Fitting a minibinder to an Mrr domain protein

How does a small protein cover a surface where oily and aromatic side chains lie among charged ones? Burying nonpolar groups is generally rewarding, but a polar group cut off from water needs a new partner, and everything must fit without crowding. That is the problem posed by this site on a type IV Mrr domain-containing restriction endonuclease from Pseudomonadota, whose sequence here may be a single domain.

Target sequence: MPLQAHERGYAFEAFLRRCFDMAGLTAREPFRNTGEQIDGSFLLGEETYLLEAKWHSQPTGVADLHVFHGKLDQKAAWARGLFVSYNGFTTEGLAAFGSGKRLICMDGRDIYDALDRQIPLKAVLERKVRRAAETGRPFIPARELFDQHGGSR

Starting binder, 94 residues: MSREEKAKKLKKIAEKFLKKKGVKKIKVPALESEDPDYELFPFFILFDNGKVIFAPLIIPKKLSPEEEEKLEEKVLKVLEKGLKKSPFFEKEKK

Predicted starting complex, target first:
């Protein structure tokens, strides 16, 4: 039973779509799947977010973050985005990107932690958005967001 | 067998094969499938070093007794492939 990279991409896409559906994150259009990458959009509250999701073997670096931010600029100066990199982000890439506050980031560990702790994906994203606005950090791990005693805000 | 029951069975198989491999926890969410004939069972595997591996398994919605008997073999193949492709668990010389 051969599972190609393309089949893994479909499995990851199906999982994300199910998570978005369960969370009430309305996809505006069908996601485009190019094998190991998904492009799409969804609503978080009343805000439209562009989505890029990757499950490549390497962590995402600054080049990919810049490319995605450029896609946001092509839509509107106020456009927002979510970048999902299953295998994470390089420390150097996040540091160099620092000025791109119109997107937030999520990695595979965030997804695992949400599943393990039964935290809805919408709640994870809402917390990430708020903390990014407050701190300027595009990536704050879910374990940090939900680590606080008594701590859902 | 429900999707949740299949997921539990698949998780037990994965726990058996990943014993002694530094695995901290395994999640197998039961996903609803739009495919009329197949179901998707993603394995999310957390290791002691904090890293997570994604390993998907696709199986028929209707399993014959022969196919049920071979689930263990299918899970092993998927897990081995997932482990080999992870950048966080590069092959050791053995």
């Amino acid at each position: 039973m051969p599972l190609q990279a393309h089949e893994r991409g479909y499995a990851f896409e199906a999982f994300l779509r199910r998570c978005f559906d369960m969370a009430g994150l309305t996809a505006r259009e069908p996601f485009r799947n190019t094998g190991e990458q998904i492009d799409g959009s969804f609503l978080l509250g009343e805000e439209t977010y562009l989505l890029e999701a990757k499950w490549h073997s390497q962590p995402t670096g600054v080049a990919d973050l810049h490319v995605f931010h450029g896609k946001l600029d092509q839509k509107a100066a106020w456009a927002r985005g979510l970048f999902v990199s299953y295998n994470g982000f390089t420390t150097e890439g996040l540091a160099a990107f620092g000025s791109g506050k119109r997107l937030i980031c999520m990695d595979g560990r965030d997804i695992y932690d949400a599943l393990d702790r039964q935290i809805p994906l919408k709640a994870v994203l809402e917390r990430k958005v708020r903390r990014a606005a407050e701190t300027g950090r595009p990536f704050i791990p879910a374990r940090e967001l939900f680590d606080q005693h008594g701590g859902s805000r | 067998m429900s999707r949740e029951e299949k997921a539990k069975k698949l998780k037990k198989i994965a726990e058996k094969f990943l014993k002694k491999k530094g695995v901290k926890k395994i999640k197998v969410p039961a996903l609803e499938s739009e495919d009329p004939d197949y179901e998707l069972f993603p394995f999310f595997i957390l290791f002691d070093n904090g890293k997570v591996i994604f390993a998907p398994l696709i199986i028929p919605k209707k399993l014959s007794p022969e196919e049920e008997e071979k689930l263990e073999e299918k899970v092993l193949k998927v897990l081995e492939k997932g482990l080999k492709k992870s950048p966080f668990f590069e092959k050791e010389k053995k």

Every structure and binding effect described here is a computer prediction, not a measurement.

The binder begins with its strands laid against the target's helical residues Ala11, Phe12, Phe15, Arg109 and Tyr112 and the loop residue Tyr86. All swaps are in the binder. Each variant is built from the working design, the best so far, and compared with it.

1. What happens with tyrosine in place of Glu32, in a loop, and phenylalanine in place of Leu40, on the second strand? The calculation disfavors the pair, and the working design stays. Glu32 only grazes the target's Arg18, while Leu40 rests on the target's Ala11. The variant has no reliable bound position, so its contacts cannot be read. Two added rings may crowd the interface, but neither can be singled out.

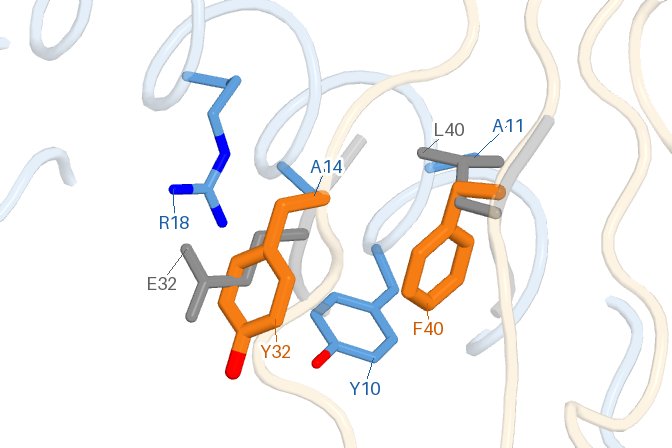
Phenylalanine in place of Leu40 and tyrosine in place of Glu32, near the target's Tyr10, Ala11, Ala14 and Arg18, with old side chains gray, new ones orange and target residues blue. Here and below, any dashes link polar atoms that lie close in one sampled model; some don't hold up in repeat predictions, and the text doesn't count them.

2. Does asparagine in place of Ser86, in a loop, matter? The predicted effect is negligible, and the swap is not kept. Neither small polar side chain makes lasting contact with the target. The binder's Phe88 loses its packing on the target's Asn87, apparently at little cost.

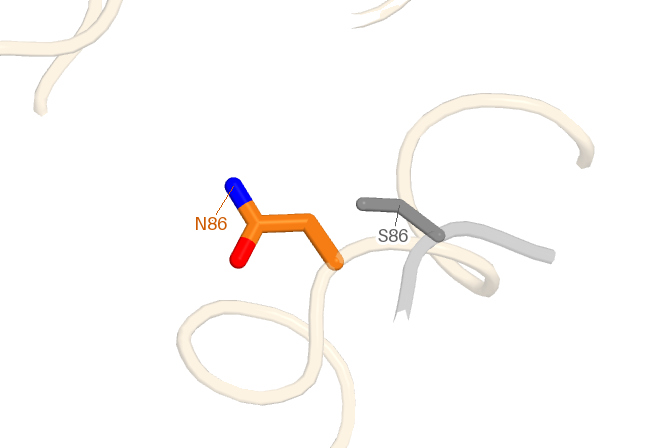
Asparagine in place of Ser86, with no target residue close enough to draw.

3. How does tyrosine in place of Ile58, on the third strand, fare? It is predicted to boost binding and enters the working design. Isoleucine hardly reaches the target's Leu3, whereas tyrosine packs against it, and the binder's Tyr38 now meets the target's Met1. The longer, flatter side chain probably covers surface that isoleucine leaves exposed.

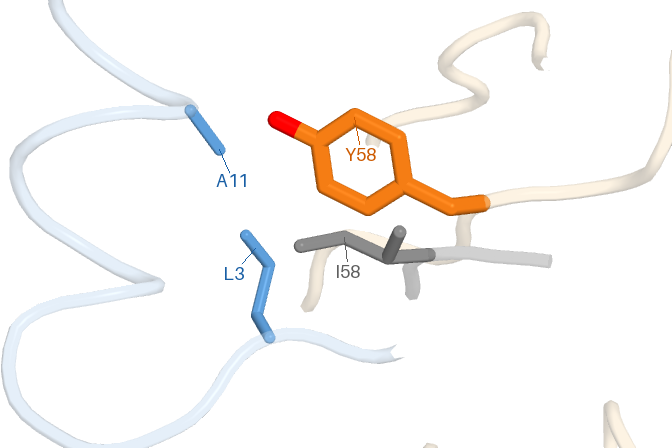
Tyrosine in place of Ile58, with the target's Leu3 and Ala11.

4. What about glutamine in place of Glu34, in a loop, with lysine in place of Leu46, on the second strand? The result is a large predicted loss, and both are dropped. Glu34 merely brushes the target's Ala14, but Leu46 lies against the target's Arg109 and Tyr112. No dependable complex emerges for the variant. Lysine is the likelier culprit, since it trades a compact nonpolar group for a positive charge beside an arginine, though the pair leaves this unproven.

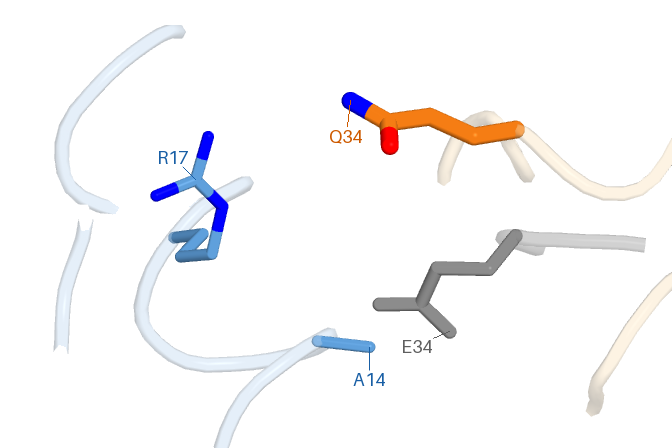
Glutamine in place of Glu34, laid onto the earlier design's pose, with the target's Ala14 and Arg17.

5. What comes of isoleucine in place of Leu40 and asparagine in place of Phe44, both on the second strand, plus glutamine in place of Phe88, in the last helix? This variant scores above the working design and replaces it. Ile40 keeps the contact with the target's Ala11, and position 88 stays marginal. Phe44 had packed on the target's Phe15, Ile111, Tyr112 and Leu115, while the smaller Asn44 touches and hydrogen-bonds to the target's Tyr86.

The binder also repositions. Its Pro42 and Phe54 settle onto the target's Phe15, and its Tyr58 leaves the target's Leu3 to hydrogen-bond with the backbone of the target's Glu7. Removing a bulky ring may let the neighbors fit better, but the credit belongs to the swaps as a set.

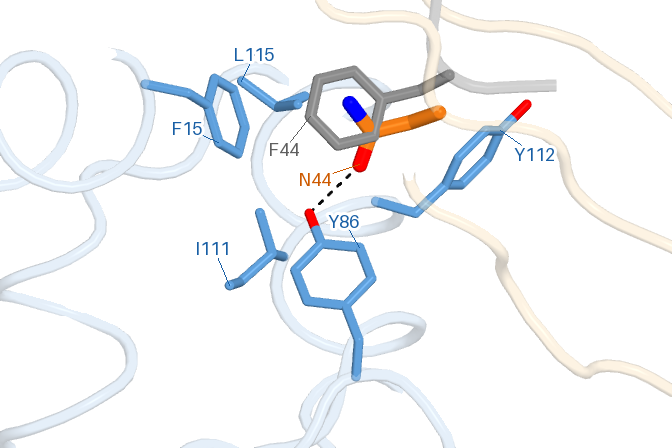
Asparagine in place of Phe44, with the target's Phe15, Tyr86, Ile111, Tyr112 and Leu115.

6. Where do arginine in place of Lys51 and methionine in place of Phe54, both on the third strand, lead? They bring a predicted loss and are set aside. Lys51 hydrogen-bonds to the backbone of the target's Asn87, whereas arginine only skims that residue and nearby Pro59. Phe54 sits among the target's Ala11, Phe12, Phe15 and Tyr86, of which methionine keeps only Phe12 and Tyr86. The binder's Pro29 also leaves the target's Leu115, and its Glu34 loses a salt bridge to the target's Arg17. A flexible chain probably fills this aromatic pocket less well than a ring, though the lost hydrogen bond may count too.

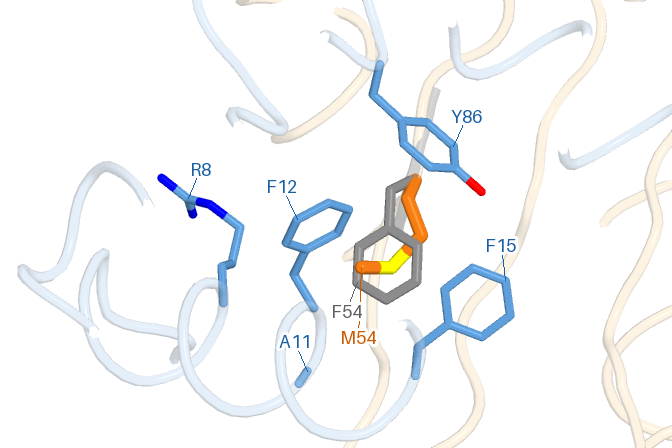
Methionine in place of Phe54, with the target's Arg8, Ala11, Phe12, Phe15 and Tyr86.

7. And glutamine in place of Phe54, with methionine in place of Ile59 further along that strand? The calculation strongly disfavors them, so neither is kept. Ile59 has no persistent target contact, and the variant cannot be placed on the target with confidence. Suspicion falls on position 54, where a polar amide would give up water for a largely nonpolar pocket.

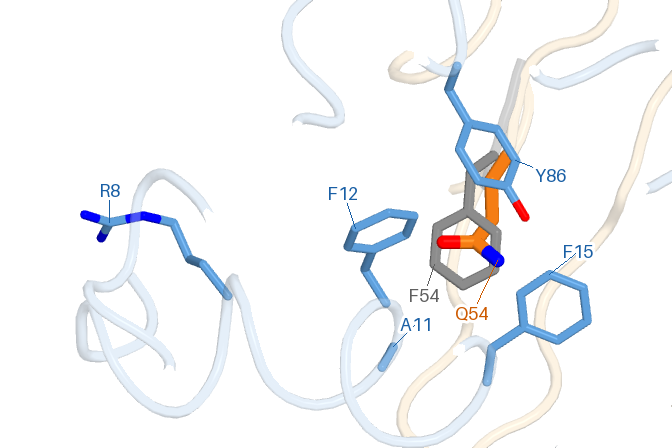
Glutamine in place of Phe54, with the target's Arg8, Ala11, Phe12, Phe15 and Tyr86.

8. What follows from isoleucine in place of Lys27, on the first strand, and proline in place of Glu32? A predicted gain follows, and both join the working design. Position 27 gives up its salt bridge to the target's Asp116, yet isoleucine still packs on that residue and Tyr112, and also reaches neighboring Leu115. Pro32 rests on the target's Arg18, which glutamate scarcely touched.

Elsewhere, the binder's Ile53 forms a backbone hydrogen bond to the target's Tyr86, and its Phe54 and Pro56 meet the target's Trp55. Pro56 leaves the target's Arg8, and Tyr58 loses its bond to the target's Glu7. Closer nonpolar packing plausibly outweighs an exposed salt bridge, and proline may steady the loop, but their shares are unknown.

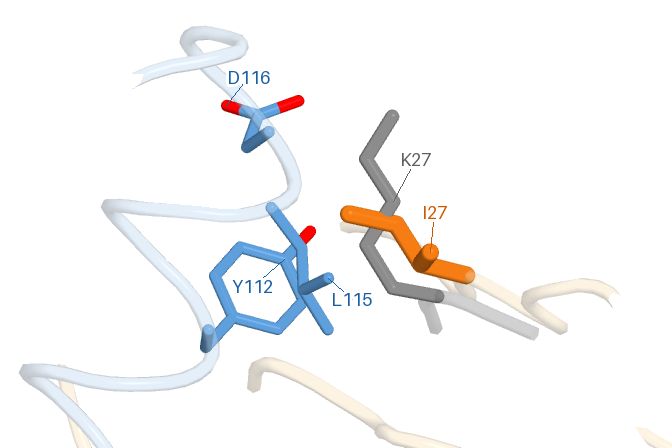
Isoleucine in place of Lys27, with the target's Tyr112, Leu115 and Asp116.

9. How about tyrosine in place of Lys21, in the first helix, and valine in place of Leu31, in a loop? The predicted effect is positive, and both are carried forward. Position 21 stays clear of the target. Valine touches the target's Ala14, Phe15 and Arg18 just as leucine does, while the binder's Ala30 gains a backbone hydrogen bond to that arginine. The shorter side chain may let the loop draw closer, although an indirect contribution from Tyr21 cannot be excluded.

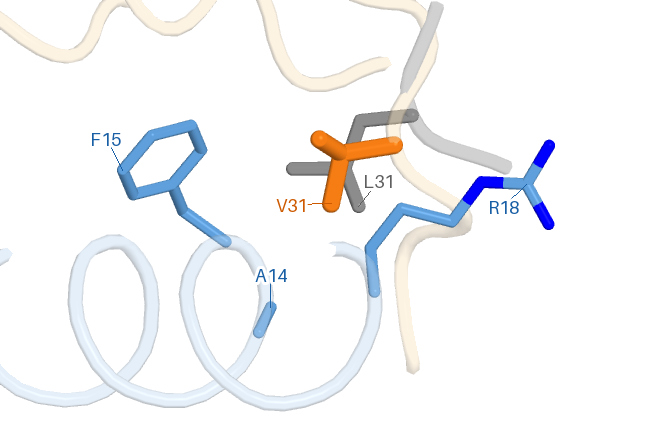
Valine in place of Leu31, with the target's Ala14, Phe15 and Arg18.

10. Does isoleucine in place of Leu71, in the second helix, make a difference? The variant scores level with the working design, which stays. Neither residue engages the target, and the two have the same size and similar chemistry.

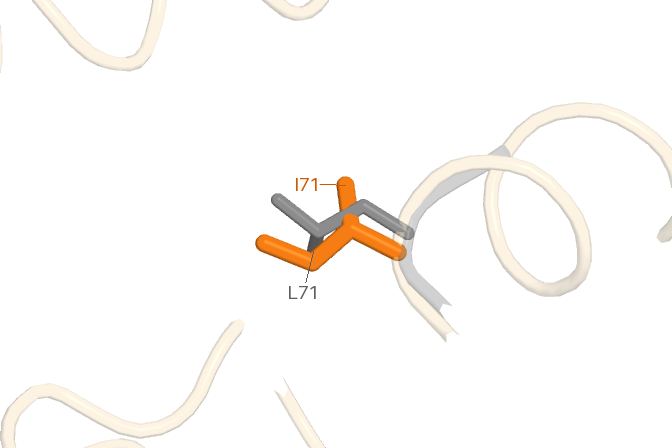
Isoleucine in place of Leu71, with no target residue near enough to show.

11. What is the effect of serine in place of Glu34 and valine in place of Pro56, on the third strand? They are predicted to diminish binding and are discarded. Position 34 has no stable contact before or after. Proline touches the target's Ala11 and Trp55, but valine retains only Ala11, and the binder shifts. Its Phe54 comes off that tryptophan, its Lys85 loses a hydrogen bond to the tryptophan's backbone, and its Ala30 no longer bonds to the target's Arg18. Proline's rigid ring may help hold the strand in position.

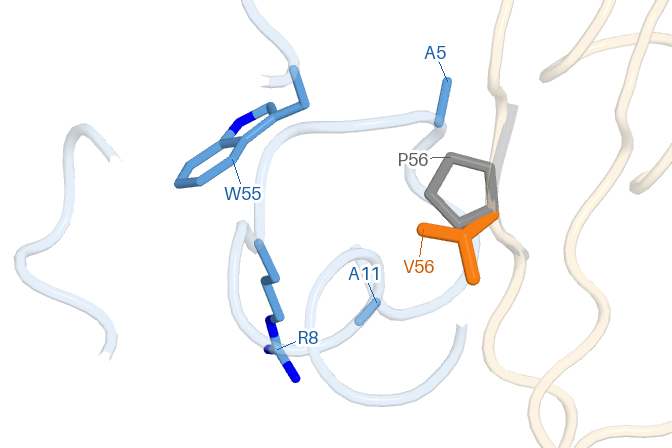
Valine in place of Pro56, with the target's Ala5, Arg8, Ala11 and Trp55.

12. What if we put tyrosine in place of Leu46 and serine in place of Lys85, in the second helix? The variant scores far below the working design and is dropped. Leu46 packs on the target's Arg109 and Tyr112, while Lys85 lies along the target's Trp55 and Ser57 and makes hydrogen bonds with Trp55 and Asn87. The prediction finds no trustworthy arrangement after the swaps. Tyrosine may be too bulky for leucine's space, but this pair cannot separate the two changes.

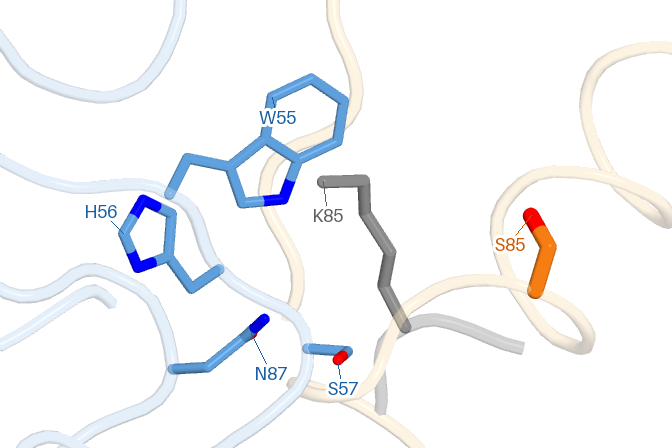
Serine in place of Lys85, laid onto the earlier design's pose, with the target's Trp55, His56, Ser57 and Asn87.

13. How does the third strand respond to valine in place of Ile53 and isoleucine in place of Phe54? The predicted effect is strongly negative, and the working design stands. Val53 lacks the backbone hydrogen bond to the target's Tyr86. Ile54 still touches the target's Phe12, Phe15 and Tyr86 but misses Ala11 and Trp55. As the binder moves, its Tyr38 meets the target's Met1, but its Ala30, Asn44 and Pro56 lose their holds on the target's Arg18, Phe15 and Trp55, respectively. Being nonpolar seems insufficient at position 54, where the reach of a flat ring probably matters.

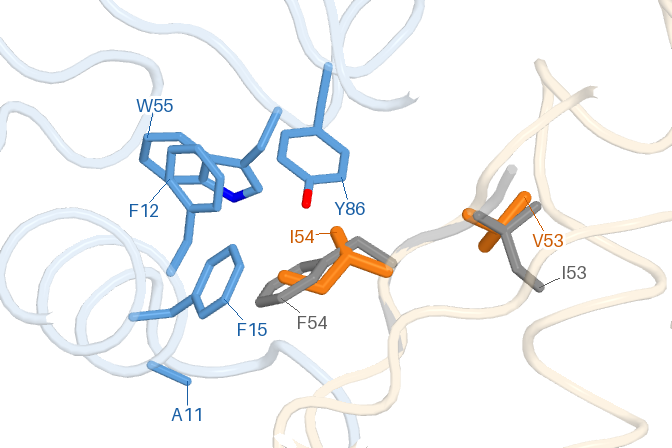
Isoleucine in place of Phe54 and valine in place of Ile53, with the target's Ala11, Phe12, Phe15, Trp55 and Tyr86.

14. What do glutamine in place of Lys81 and aspartate in place of Lys85 do in the second helix? Predicted binding is essentially unchanged, and they are not adopted. Position 81 remains out of contact. Asp85 abandons lysine's contacts with the target's Trp55, Ser57 and Asn87 and forms a salt bridge with the target's Arg8, which may compensate. Lysine thus seems replaceable here, pointing tentatively to Tyr46 as the trouble in variant 12.

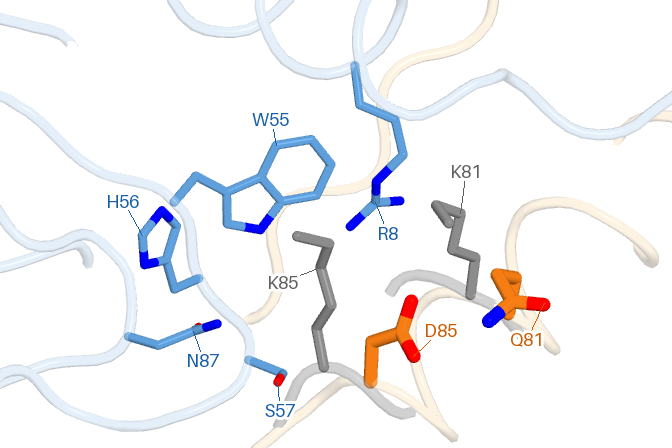
Aspartate in place of Lys85 and glutamine in place of Lys81, with the target's Arg8, Trp55, His56, Ser57 and Asn87.

15. What results from tyrosine in place of Lys25, on the first strand, lysine in place of Pro42, on the second, and alanine in place of Ser86? The predicted loss is large, and none is retained. Lys25 forms a salt bridge with the target's Asp116, Pro42 rests on the target's Phe15, and Ser86 has no regular partner. The variant's placement is too uncertain to interpret. Breaking the charge pair or pushing a charge against a nonpolar ring could each be responsible.

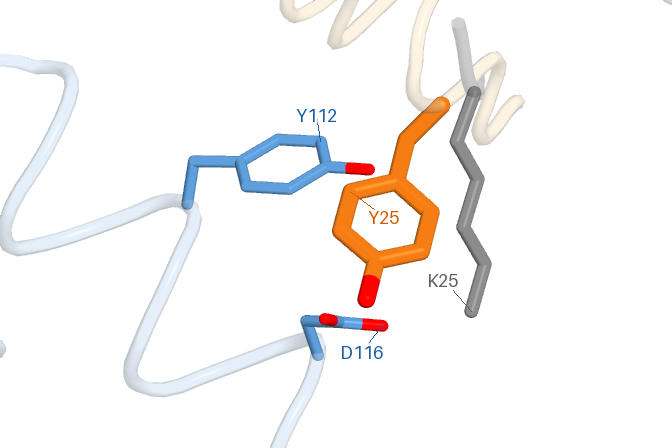
Tyrosine in place of Lys25, laid onto the earlier design's pose, with the target's Tyr112 and Asp116.

16. What about glutamine in place of Glu34, now with proline in place of Lys74 in the second helix? The calculation has no clear preference, so the working design stays. Neither original residue holds the target, whereas Gln34 packs on the target's Tyr10 and Pro74 on its Leu3. The binder's Pro60 and Lys81 pick up the target's Met1 and Glu7, respectively, while its Tyr58 loses a hydrogen bond to the backbone of the target's Ala11. The contacts do not explain why these additions bring no predicted gain. Tolerance of Gln34 here does add to the suspicion of Lys46 in variant 4.

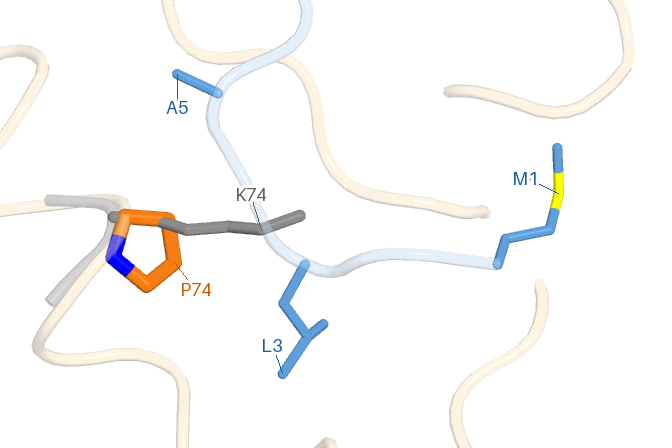
Proline in place of Lys74, with the target's Met1, Leu3 and Ala5.

The best design overall is variant 9, which combines the swaps from variants 3, 5, 8 and 9. It scores far above the start, and its interface is predicted with confidence.

Final binder: MSREEKAKKLKKIAEKFLKKYGVKKIIVPAVPSEDPDYEIFPFNILFDNGKVIFAPLYIPKKLSPEEEEKLEEKVLKVLEKGLKKSPQFEKEKK

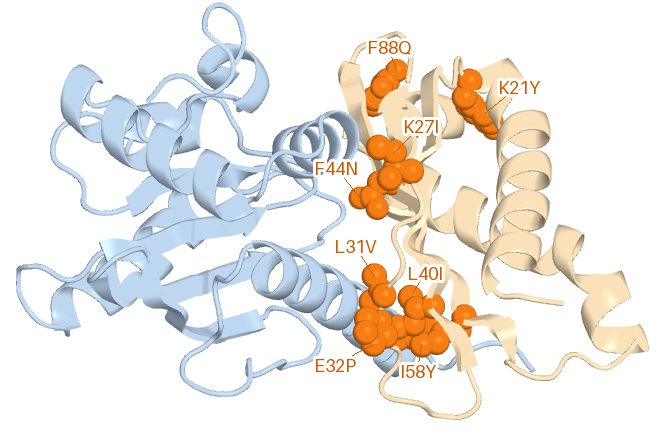
The whole final complex, with the target pale blue, the binder pale orange and side chains that differ from the start as orange spheres.

So what does this target want? The predictions favor an aromatic ring at binder position 54, among the target's Ala11, Phe12, Phe15, Trp55 and Tyr86. Around it they favor compact nonpolar side chains: Pro56 on the target's Trp55, Pro42 on its Phe15, and Leu46 and Val52 against its Arg109 and Tyr112. The binder's Ile27 covers the target's Tyr112 and Leu115, and its Val31 and Pro32 lie against the target's Arg18. Tyrosine at position 58 is the only gain traced to a single swap, so the other preferences are inferences from combined changes and modelled contacts.

Polar groups appear to fit where they have partners: the binder's Asn44 with the target's Tyr86, Lys25 with the target's Asp116, and the backbone at positions 30, 50 and 53 with the target's Arg18, Arg109 and Tyr86. The predictions argue against replacing the ring at 54 or the proline at 56, adding charge or bulk at 46, placing rings at both 32 and 40, and removing Lys25 while putting a charge at 42. They show little preference among the swaps tried at 71, 74 and 81, or between serine and asparagine at 86.